# Reading a minibinder's interface with GumN

Let's begin with the surface our binder covers: a patch of helices and loops, with a little strand, on the conjugative transfer protein GumN from Asticcacaulis.

Here is the target: MFNLKNTRRTIVTGLLTAAAFLPMGFAAQAKEPSKPAPKMWVIKDADSTIYLYGSFHLLKPDTQWKTPGLDKVFNSADTLYLEVANLDDQQAAIALVQKYGVDPTGGLLKPYTPEQQKLIRETYAKYGLNIDQMLMYKPWLAGVMLTVAQMQKAGFDPNAGVDKTLLTAARARNLPVKGLETMEDQMKVLATGLFGEESTALLDMVKEDATVNETFGKLLTAWSIGDDKTLETLLVDEMKTKTPKTYEAVLVNRNRNWIAPIKDILAGSGTQLIVVGAGHLAGPDSVQNMLKKDGVKVEAYDYQAAQ

And here is our starting minibinder, 64 residues long: EDDDPDDIPDEGETPEERRKRAARIFLIAIIWLVIALLVILANRDPDSKLSPWDWVIDLLRKAQ

The two are predicted to dock like this:
């Protein structure tokens, strides 16, 4: 069986003519699949529409996620809802990181042997981090800084992420932006839910440095093409099975807390866009499944079909 | 100290394989929750001669 590759719509006008060079044979009579794109869901009642979209917080700048179909949904929205509304408030972010991420005793490396400390220092230095200037940071903050630095070295950019991109666009046109939770609520989850009392977490992270880029790549690809099953496997199944306390704290409890605000939004009127990390929209304890349990009709939405 | 349920081994899994999987799970969970640090880094002073991370560290120290 011979499959034709359709060239996806491109942003560059000249690239549209390149699609004309691809063979469009007899198979073009069959239904074409929807263009691969990140997943979206829709919730409707008589006077409300809510679009639900899964975010990737850091992206490679050349990732083509902001399609004309997504732009149409974004432009129809009366309000943008993010996990946290004040993503552009650096002073609030700094204050909270200091409140929840700092231990002034400076004991970050104390649990490790000199050989283990050398490996940790060398790994952090590979990513431009001087861990001897970070000794007052709690293990969770040191771990987050390493992970973000690893992603940035792999070409991921926080300025290119979905959240920052949509927030910037919303601010530019004075679109209201609201949050499902506070920045402090999210920081508490990091401080208590991810890194419990494990004193060896940094060592475990630095030992896995060689495989981290493959993991980022798999997640990015699965998200980019709307492969919800792979996202569920990589983000949800592993966490739910192997780290159930982390799964409850990071995903399930936060999803549960968002249900009441989402239902309040639905009880209002107009068109709203809700954007949350894609892990919240995957698996059996997803936001959509919790809403369905409360009798809310949530459907997959093909925002690419109107293109 | 009792075992953390997050470390329950699969049948036939070595302790080292379990540790690698647990660290990968932490890494994945962190990717989805790093909003506050992303805010700090994304608002970095473009005129600073410090590396991006030296700048973040310096800013955190100054805001004490």
């Amino acid at each position: 069986m011979f499959n034709l590759k359709n060239t996806r719509r491109t942003i560059v006008t000249g690239l549209l003519t390149a699609a004309a060079f691809l063979p469009m044979g007899f198979a073009a009579q069959a239904k074409e699949p929807s263009k691969p794109a990140p997943k979206m869901w829709v919730i409707k009642d008589a006077d409300s529409t809510i679009y639900l979209y899964g975010s990737f917080h850091l992206l490679k700048p050349d990732t083509q996620w902001k399609t004309p179909g997504l732009d149409k949904v974004f432009n129809s929205a009366d309000t943008l809802y993010l996990e946290v509304a004040n993503l552009d408030d650096q002073q609030a972010a700094i204050a909270l990181v200091q409140k929840y991420g700092v231990d002034p005793t400076g004991g970050l490396l104390k649990p490790y042997t000199p050989e283990q400390q050398k490996l940790i220092r060398e790994t952090y230095a590979k990513y431009g981090l001087n861990i001897d200037q970070m000794l007052m940071y709690k293990p969770w903050l040191a771990g987050v800084m390493l992970t973000v630095a690893q992603m940035q070295k792999a070409g991921f950019d926080p300025n290119a992420g979905v959240d920052k991109t949509l927030l910037t666009a919303a601010r530019a046109r004075n679109l209201p932006v609201k949050g499902l939770e506070t920045m402090e609520d999210q920081m508490k989850v990091l401080a208590t839910g991810l890194f419990g009392e494990e004193s060896t977490a940094l060592l475990d992270m630095v030992k896995e440095d060689a495989t981290v880029n493959e993991t980022f790549g798999k997640l990015l690809t699965a998200w980019s093409i709307g492969d919800d099953k792979t996202l569920e496997t990589l983000l949800v199944d592993e966490m739910k099975t192997k780290t159930p306390k982390t799964y409850e704290a990071v995903l399930v409890n936060r999803n549960r807390n968002w249900i009441a605000p989402i239902k309040d939004i639905l009880a209002g009127s107009g068109t709203q866009l809700i954007v949350v990390g894609a892990g919240h929209l995957a698996g059996p304890d997803s936001v959509q499944n919790m809403l369905k349990k409360d009798g809310v009709k949530v459907e997959a939405y093909d925002y690419q079909a109107a293109q | 100290e009792d075992d953390d349920p997050d470390d329950i081994p699969d049948e036939g899994e070595t302790p080292e394989e379990r540790r690698k999987r647990a660290a990968r799970i932490f890494l994945i969970a962190i990717i989805w929750l790093v909003i506050a640090l992303l805010v700090i880094l994304a608002n970095r002073d473009p005129d600073s001669k410090l590396s991006p991370w030296d700048w973040v560290i310096d800013l955190l120290r100054k805001a004490q």

Every structure and binding outcome here is a computational estimate, and none has been measured. We compare each candidate with the parent sequence, meaning the best design so far. At the outset, the binder cannot be placed on the target with confidence.

## 1. Candidate p.Ile31Met/p.Ile40Asn

For the p.Ile31Met/p.Ile40Asn variant, predicted binding deteriorates. Two isoleucines in the binder's first helix give way to a flexible methionine and a polar asparagine. Neither design has a reliable pose, so contacts cannot tell us why. We keep the starting sequence.

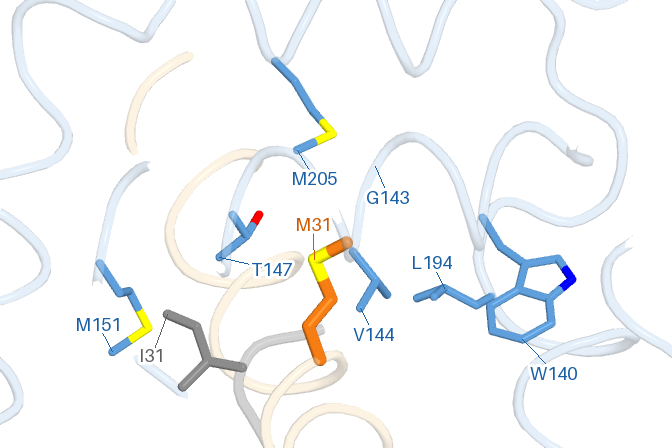
Here is p.Ile31Met near target Val144, Thr147 and Met151, with the old side chain gray, the new one orange and target residues blue. These views use one predicted model apiece and draw its polar contacts as dashes; only those that persist from model to model count as bonds in the text.

## 2. Candidate p.Leu59Gln

Next comes p.Leu59Gln, predicted to bind more tightly than the parent sequence. The binder now has a credible pose, with Gln59, in its second helix, against target Ile94. Glutamine may suit a partly exposed site, though we have no dependable leucine contacts to compare. We carry it forward.

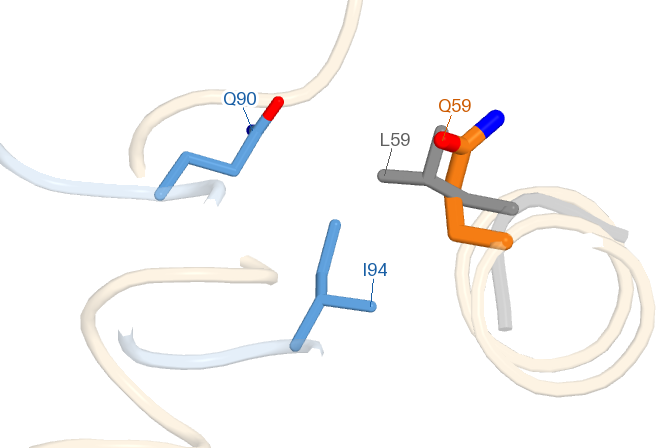
We see p.Leu59Gln beside target Gln90 and Ile94.

## 3. Candidate p.Leu27Ile/p.Leu60Glu

Against GumN, p.Leu27Ile/p.Leu60Glu is computed to be strongly unfavorable. In the parent sequence, Leu27 nestles among target Thr147, Met151, Thr215, Phe216 and Leu219, while binder Leu60 rests on target Val97 and Tyr137. Now the pose becomes uncertain altogether. Altered branching or a charge on nonpolar surface could be responsible, and we keep both leucines.

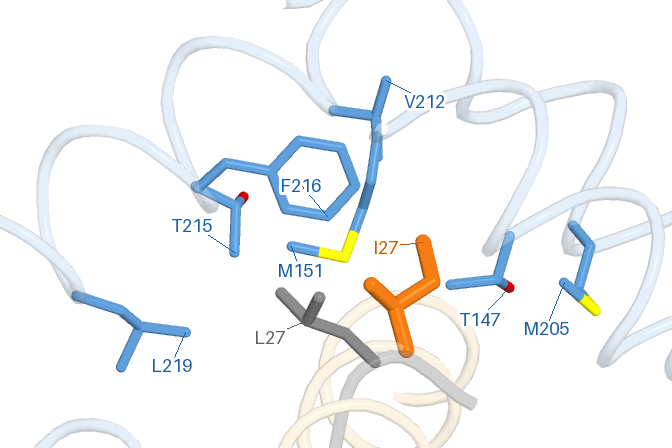
Target Thr147, Met151 and Phe216 appear around p.Leu27Ile.

## 4. Candidate p.Asp6Met

With p.Asp6Met in place, the target is expected to be engaged about as well as by the parent sequence. Neither side chain finds a lasting partner from this loop position, which fits that result. Binder Leu33 picks up target Val189 without evident benefit, so Asp6 stays.

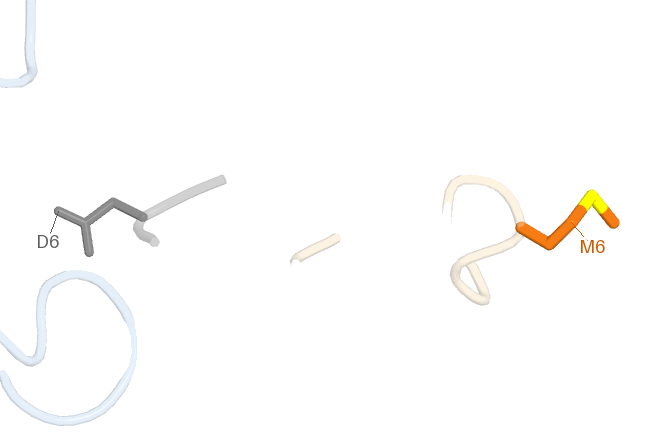
For p.Asp6Met, the old binder is laid onto the new pose, with no target residue close enough to draw.

## 5. Candidate p.Arg18Lys/p.Phe26Arg

For the p.Arg18Lys/p.Phe26Arg variant, modelled binding improves greatly. In the first helix, position 18 gives up its salt bridge to target Asp204. Binder Phe26 touches target Trp140, Gly143, Val144, Phe195 and Met205; arginine keeps the last two, adds Ala201 and pairs with Glu198.

Arginine's hydrocarbon stem and charged tip plausibly suit this mixed surface. The binder's early loop also gains contacts with target Lys242, Thr243 and Pro244. We cannot divide the credit, and both substitutions go forward.

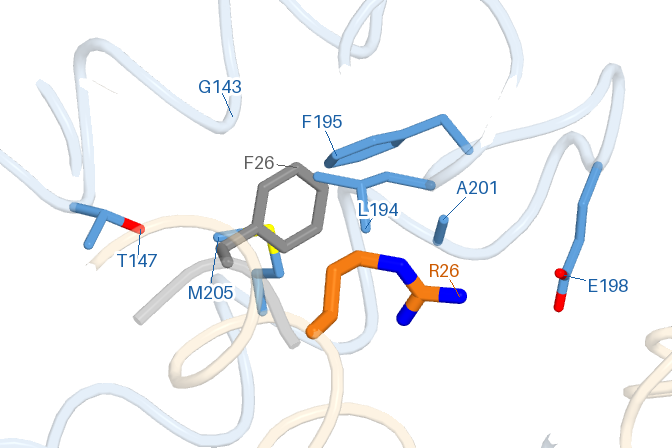
This view shows p.Phe26Arg with target Phe195, Glu198, Ala201 and Met205.

## 6. Candidate p.Asp10Asn/p.Ala29Gln/p.Leu60Val

The prediction for p.Asp10Asn/p.Ala29Gln/p.Leu60Val is strongly unfavorable. Binder position 10 trades its salt bridge with target Lys242 for a hydrogen bond. Gln29 brings a polar group against target Leu194, exchanging Val250 for Met239 and Thr246. The shorter Val60 keeps target Tyr137 but loses Val97. Each could hurt, and none is retained.

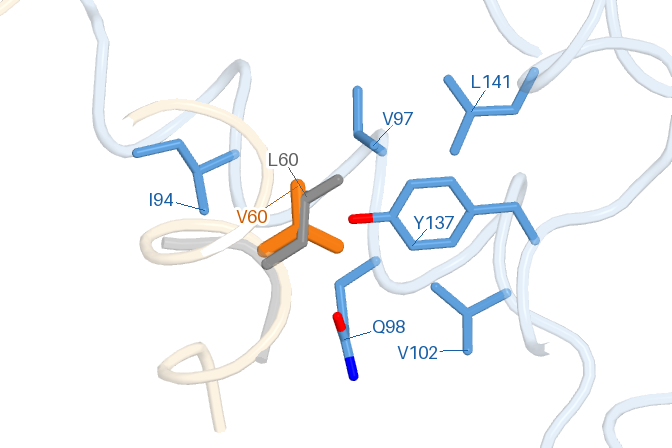
Here p.Leu60Val is drawn with target Val97, Gln98 and Tyr137.

## 7. Candidate p.Ile8Leu/p.Leu37Glu/p.Val39Thr

With p.Ile8Leu/p.Leu37Glu/p.Val39Thr in place, predicted engagement is worse than for the parent sequence. Leu8 preserves the backbone hydrogen bond to target Lys242, and Thr39 adds a bond to target Leu87's backbone. But where Leu37 covers target Val144, Met145 and Val148, glutamate reaches only Val144. Charge on that greasy patch may outweigh any gain, and we drop all three.

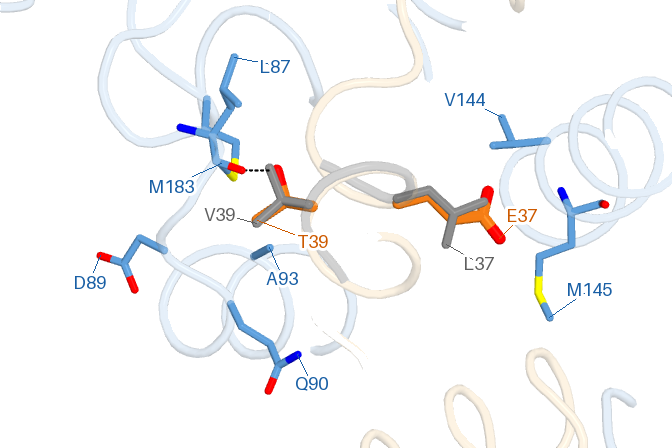
We see p.Val39Thr and p.Leu37Glu with target Leu87, Ala93, Val144 and Met145.

## 8. Candidate p.Arg26Phe/p.Arg44Lys

For the p.Arg26Phe/p.Arg44Lys variant, computed binding deteriorates sharply. Phenylalanine adds target Leu194 but forfeits the Glu198 salt bridge, and binder Asp6 loses contacts with target Thr243, Pro244 and Lys245. Loop position 44 only grazes target Gln90 either way, so position 26 is the likelier cause. The parent sequence stands.

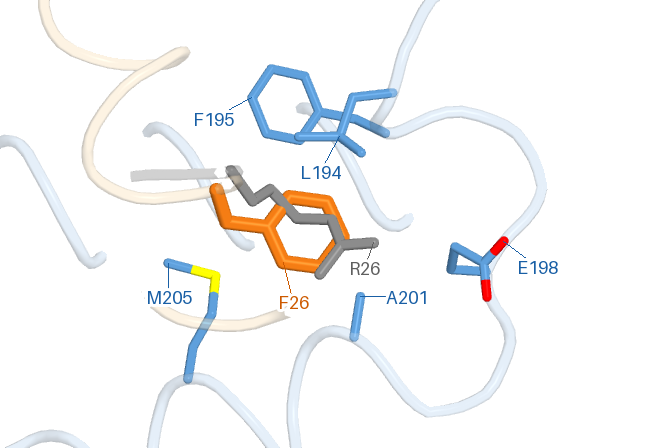
Target Leu194, Phe195 and Glu198 appear beside p.Arg26Phe.

## 9. Candidate p.Ile30Pro

Now take p.Ile30Pro, predicted to bind more loosely than the parent sequence. Ile30 reaches target Val144, Thr147, Phe195 and Met205, whereas proline meets just Val144 and Leu194. Proline also lacks the backbone hydrogen that a helix needs, so both packing and helix geometry may suffer. Isoleucine stays.

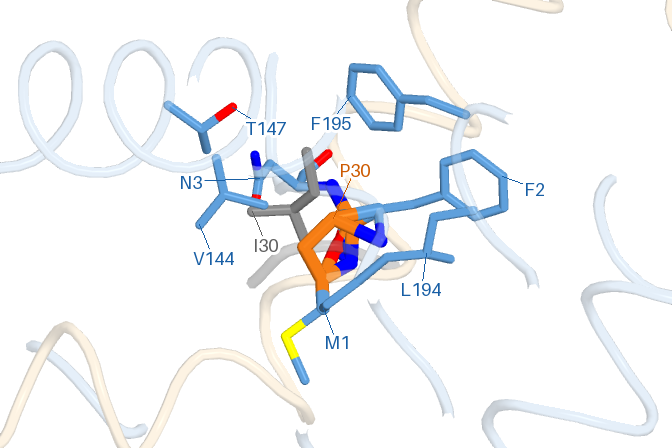
This is p.Ile30Pro with target Val144, Thr147, Leu194 and Phe195.

## 10. Candidate p.Arg24Tyr/p.Ala42Leu

Against GumN, p.Arg24Tyr/p.Ala42Leu is modelled as highly unfavorable. Tyr24 lies against target Thr215, Leu234 and Glu238 but cannot reproduce arginine's salt bridge to that glutamate. Leu42 presses on target Pro158, Asn159 and Lys164, which alanine merely brushes. The lost charge pair or the added bulk may be costly, so we keep neither substitution.

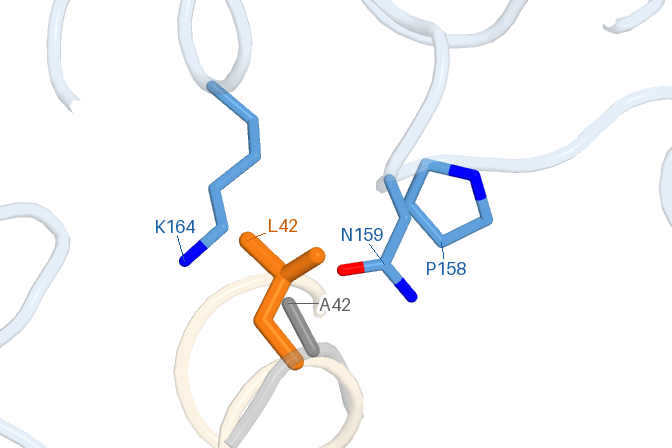
Here p.Ala42Leu sits beside target Pro158, Asn159 and Lys164.

## 11. Candidate p.Lys20Tyr/p.Ile31Val

With p.Lys20Tyr/p.Ile31Val in place, expected engagement is far worse than for the parent sequence. Tyr20 still touches target Glu208, but lysine's salt bridge is gone. Val31, one carbon smaller than isoleucine, keeps target Met151 and loses Phe216. Either loss could matter, and the parent sequence remains.

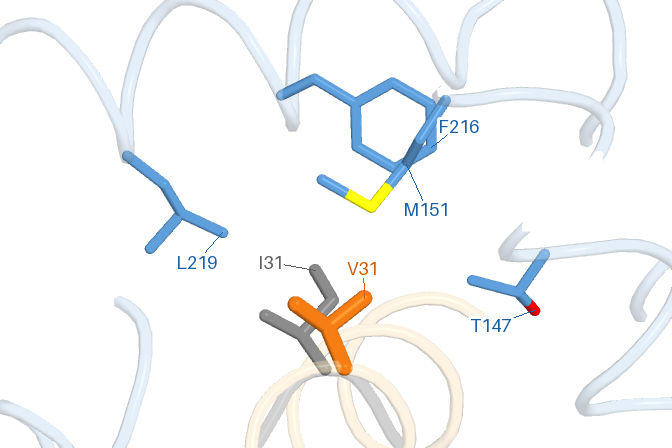
We see p.Ile31Val among target Thr147, Met151, Phe216 and Leu219.

## 12. Candidate p.Leu33Val/p.Ile35Leu

For the p.Leu33Val/p.Ile35Leu variant, predicted binding is essentially unchanged. Binder position 33 still meets target Val189, Leu190 and Val250, and position 35 still meets target His57, Glu83, Leu87 and Gln186. These sites seem to tolerate this pair of conservative swaps, but without a gain we leave them behind.

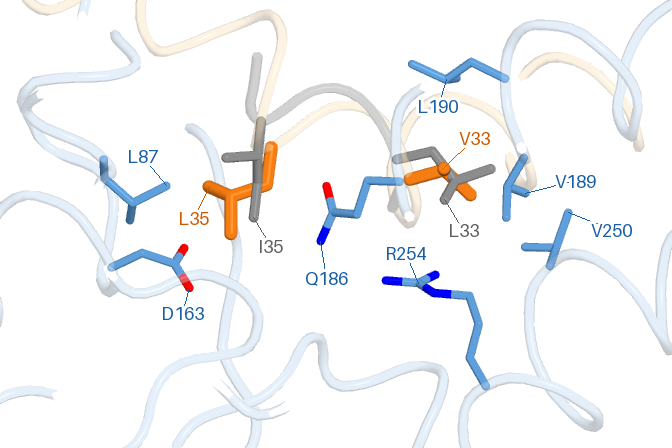
Target Leu87, Gln186, Val189 and Val250 accompany p.Leu33Val/p.Ile35Leu.

## 13. Candidate p.Ala22Arg/p.Arg26Leu/p.Arg44Lys

Consider p.Ala22Arg/p.Arg26Leu/p.Arg44Lys, predicted to bind more tightly than the parent sequence. Where Ala22 has no stable partner, arginine hydrogen-bonds to target Thr200 and forms a salt bridge with Asp204. Leu26 surrenders target Glu198 but adds Leu194 to Phe195, Ala201 and Met205. Position 44 still only skims target Gln90.

One reading is a division of labor, with charge pairing at 22 and nonpolar packing one helical turn away. No substitution is isolated here, and all three go forward.

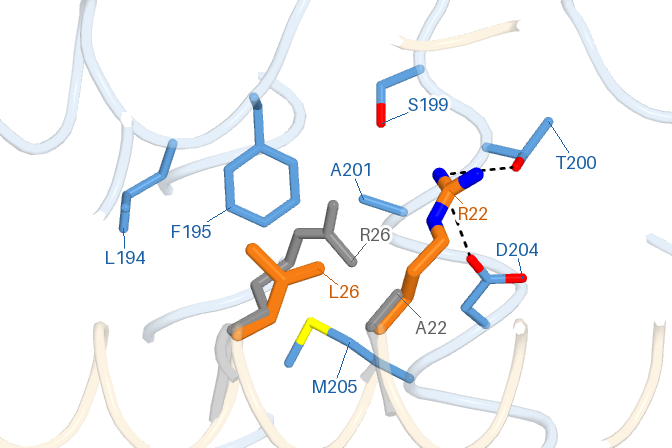
This view shows p.Ala22Arg/p.Arg26Leu with target Leu194, Phe195, Thr200 and Asp204.

## 14. Candidate p.Ile8Glu/p.Ile30Val

The prediction for p.Ile8Glu/p.Ile30Val is strongly unfavorable. Binder Ile8 lies against target Lys242 and Pro244 and bonds to the lysine's backbone; glutamate holds none of this. Val30 retains target Val144 and Thr147 but falls short of Phe195 and Met205. Loop and helix may both lose grip, so we keep the isoleucines.

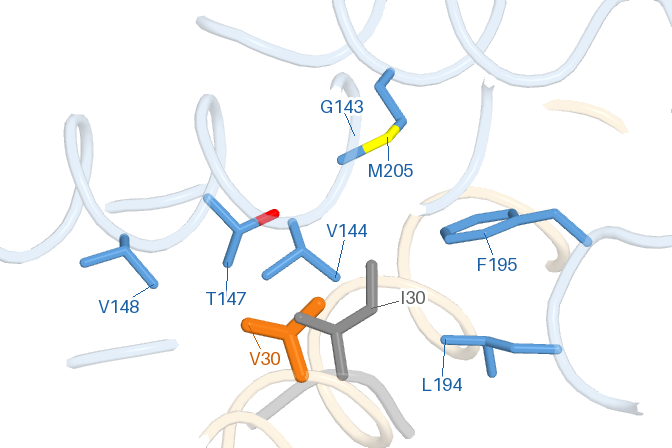
Here is p.Ile30Val among target Val144, Thr147, Phe195 and Met205.

## 15. Candidate p.Leu26Arg/p.Gln59Lys

With p.Leu26Arg/p.Gln59Lys in place, modelled engagement is worse than for the parent sequence. Arg26 loses target Leu194 and this time makes no salt bridge to Glu198. Lys59 touches target Ile94, as glutamine does. Perhaps arginine offers less with binder Arg22 nearby, though the new charge at 59 could also contribute. Neither is kept.

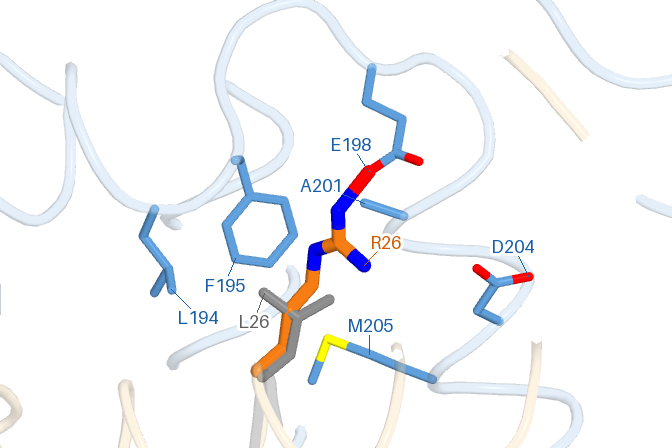
We see p.Leu26Arg with target Leu194, Phe195, Glu198 and Asp204.

## What GumN wants from a binder

Our best design overall is candidate 13: EDDDPDDIPDEGETPEEKRKRRARILLIAIIWLVIALLVILANKDPDSKLSPWDWVIDQLRKAQ

It differs from the start by p.Arg18Lys/p.Ala22Arg/p.Phe26Leu/p.Arg44Lys/p.Leu59Gln, has a confidently modelled interface, and is predicted to bind far better.

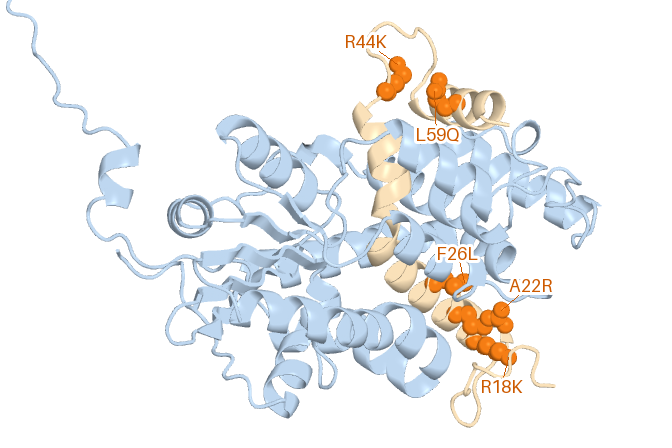
The whole complex shows the target in pale blue and the binder in pale orange, with side chains that differ from the start as orange spheres.

So what do the predictions favor? They favor nonpolar packing along the binder's first helix, through Leu26, Leu27, Ile30, Ile31 and Leu37, with small alanines at 29 and 42 and some latitude at 33 and 35. On the second helix, they favor Gln59 against target Ile94, and Leu60 against target Val97 and Tyr137.

Around that core, they favor complementary charges: binder Lys20, Arg22 and Arg24 facing target Glu208, Asp204 and Glu238, respectively. The binder's loop holds the region around target Lys242 through acidic Asp6 and Asp10 and nonpolar Ile8.

They disfavor proline at 30, phenylalanine at 26, glutamate at nonpolar contacts, shorter side chains at 30, 31 and 60, and tyrosine in place of a salt bridge. Most of these lessons come from combined substitutions, so treat the individual assignments as inferences.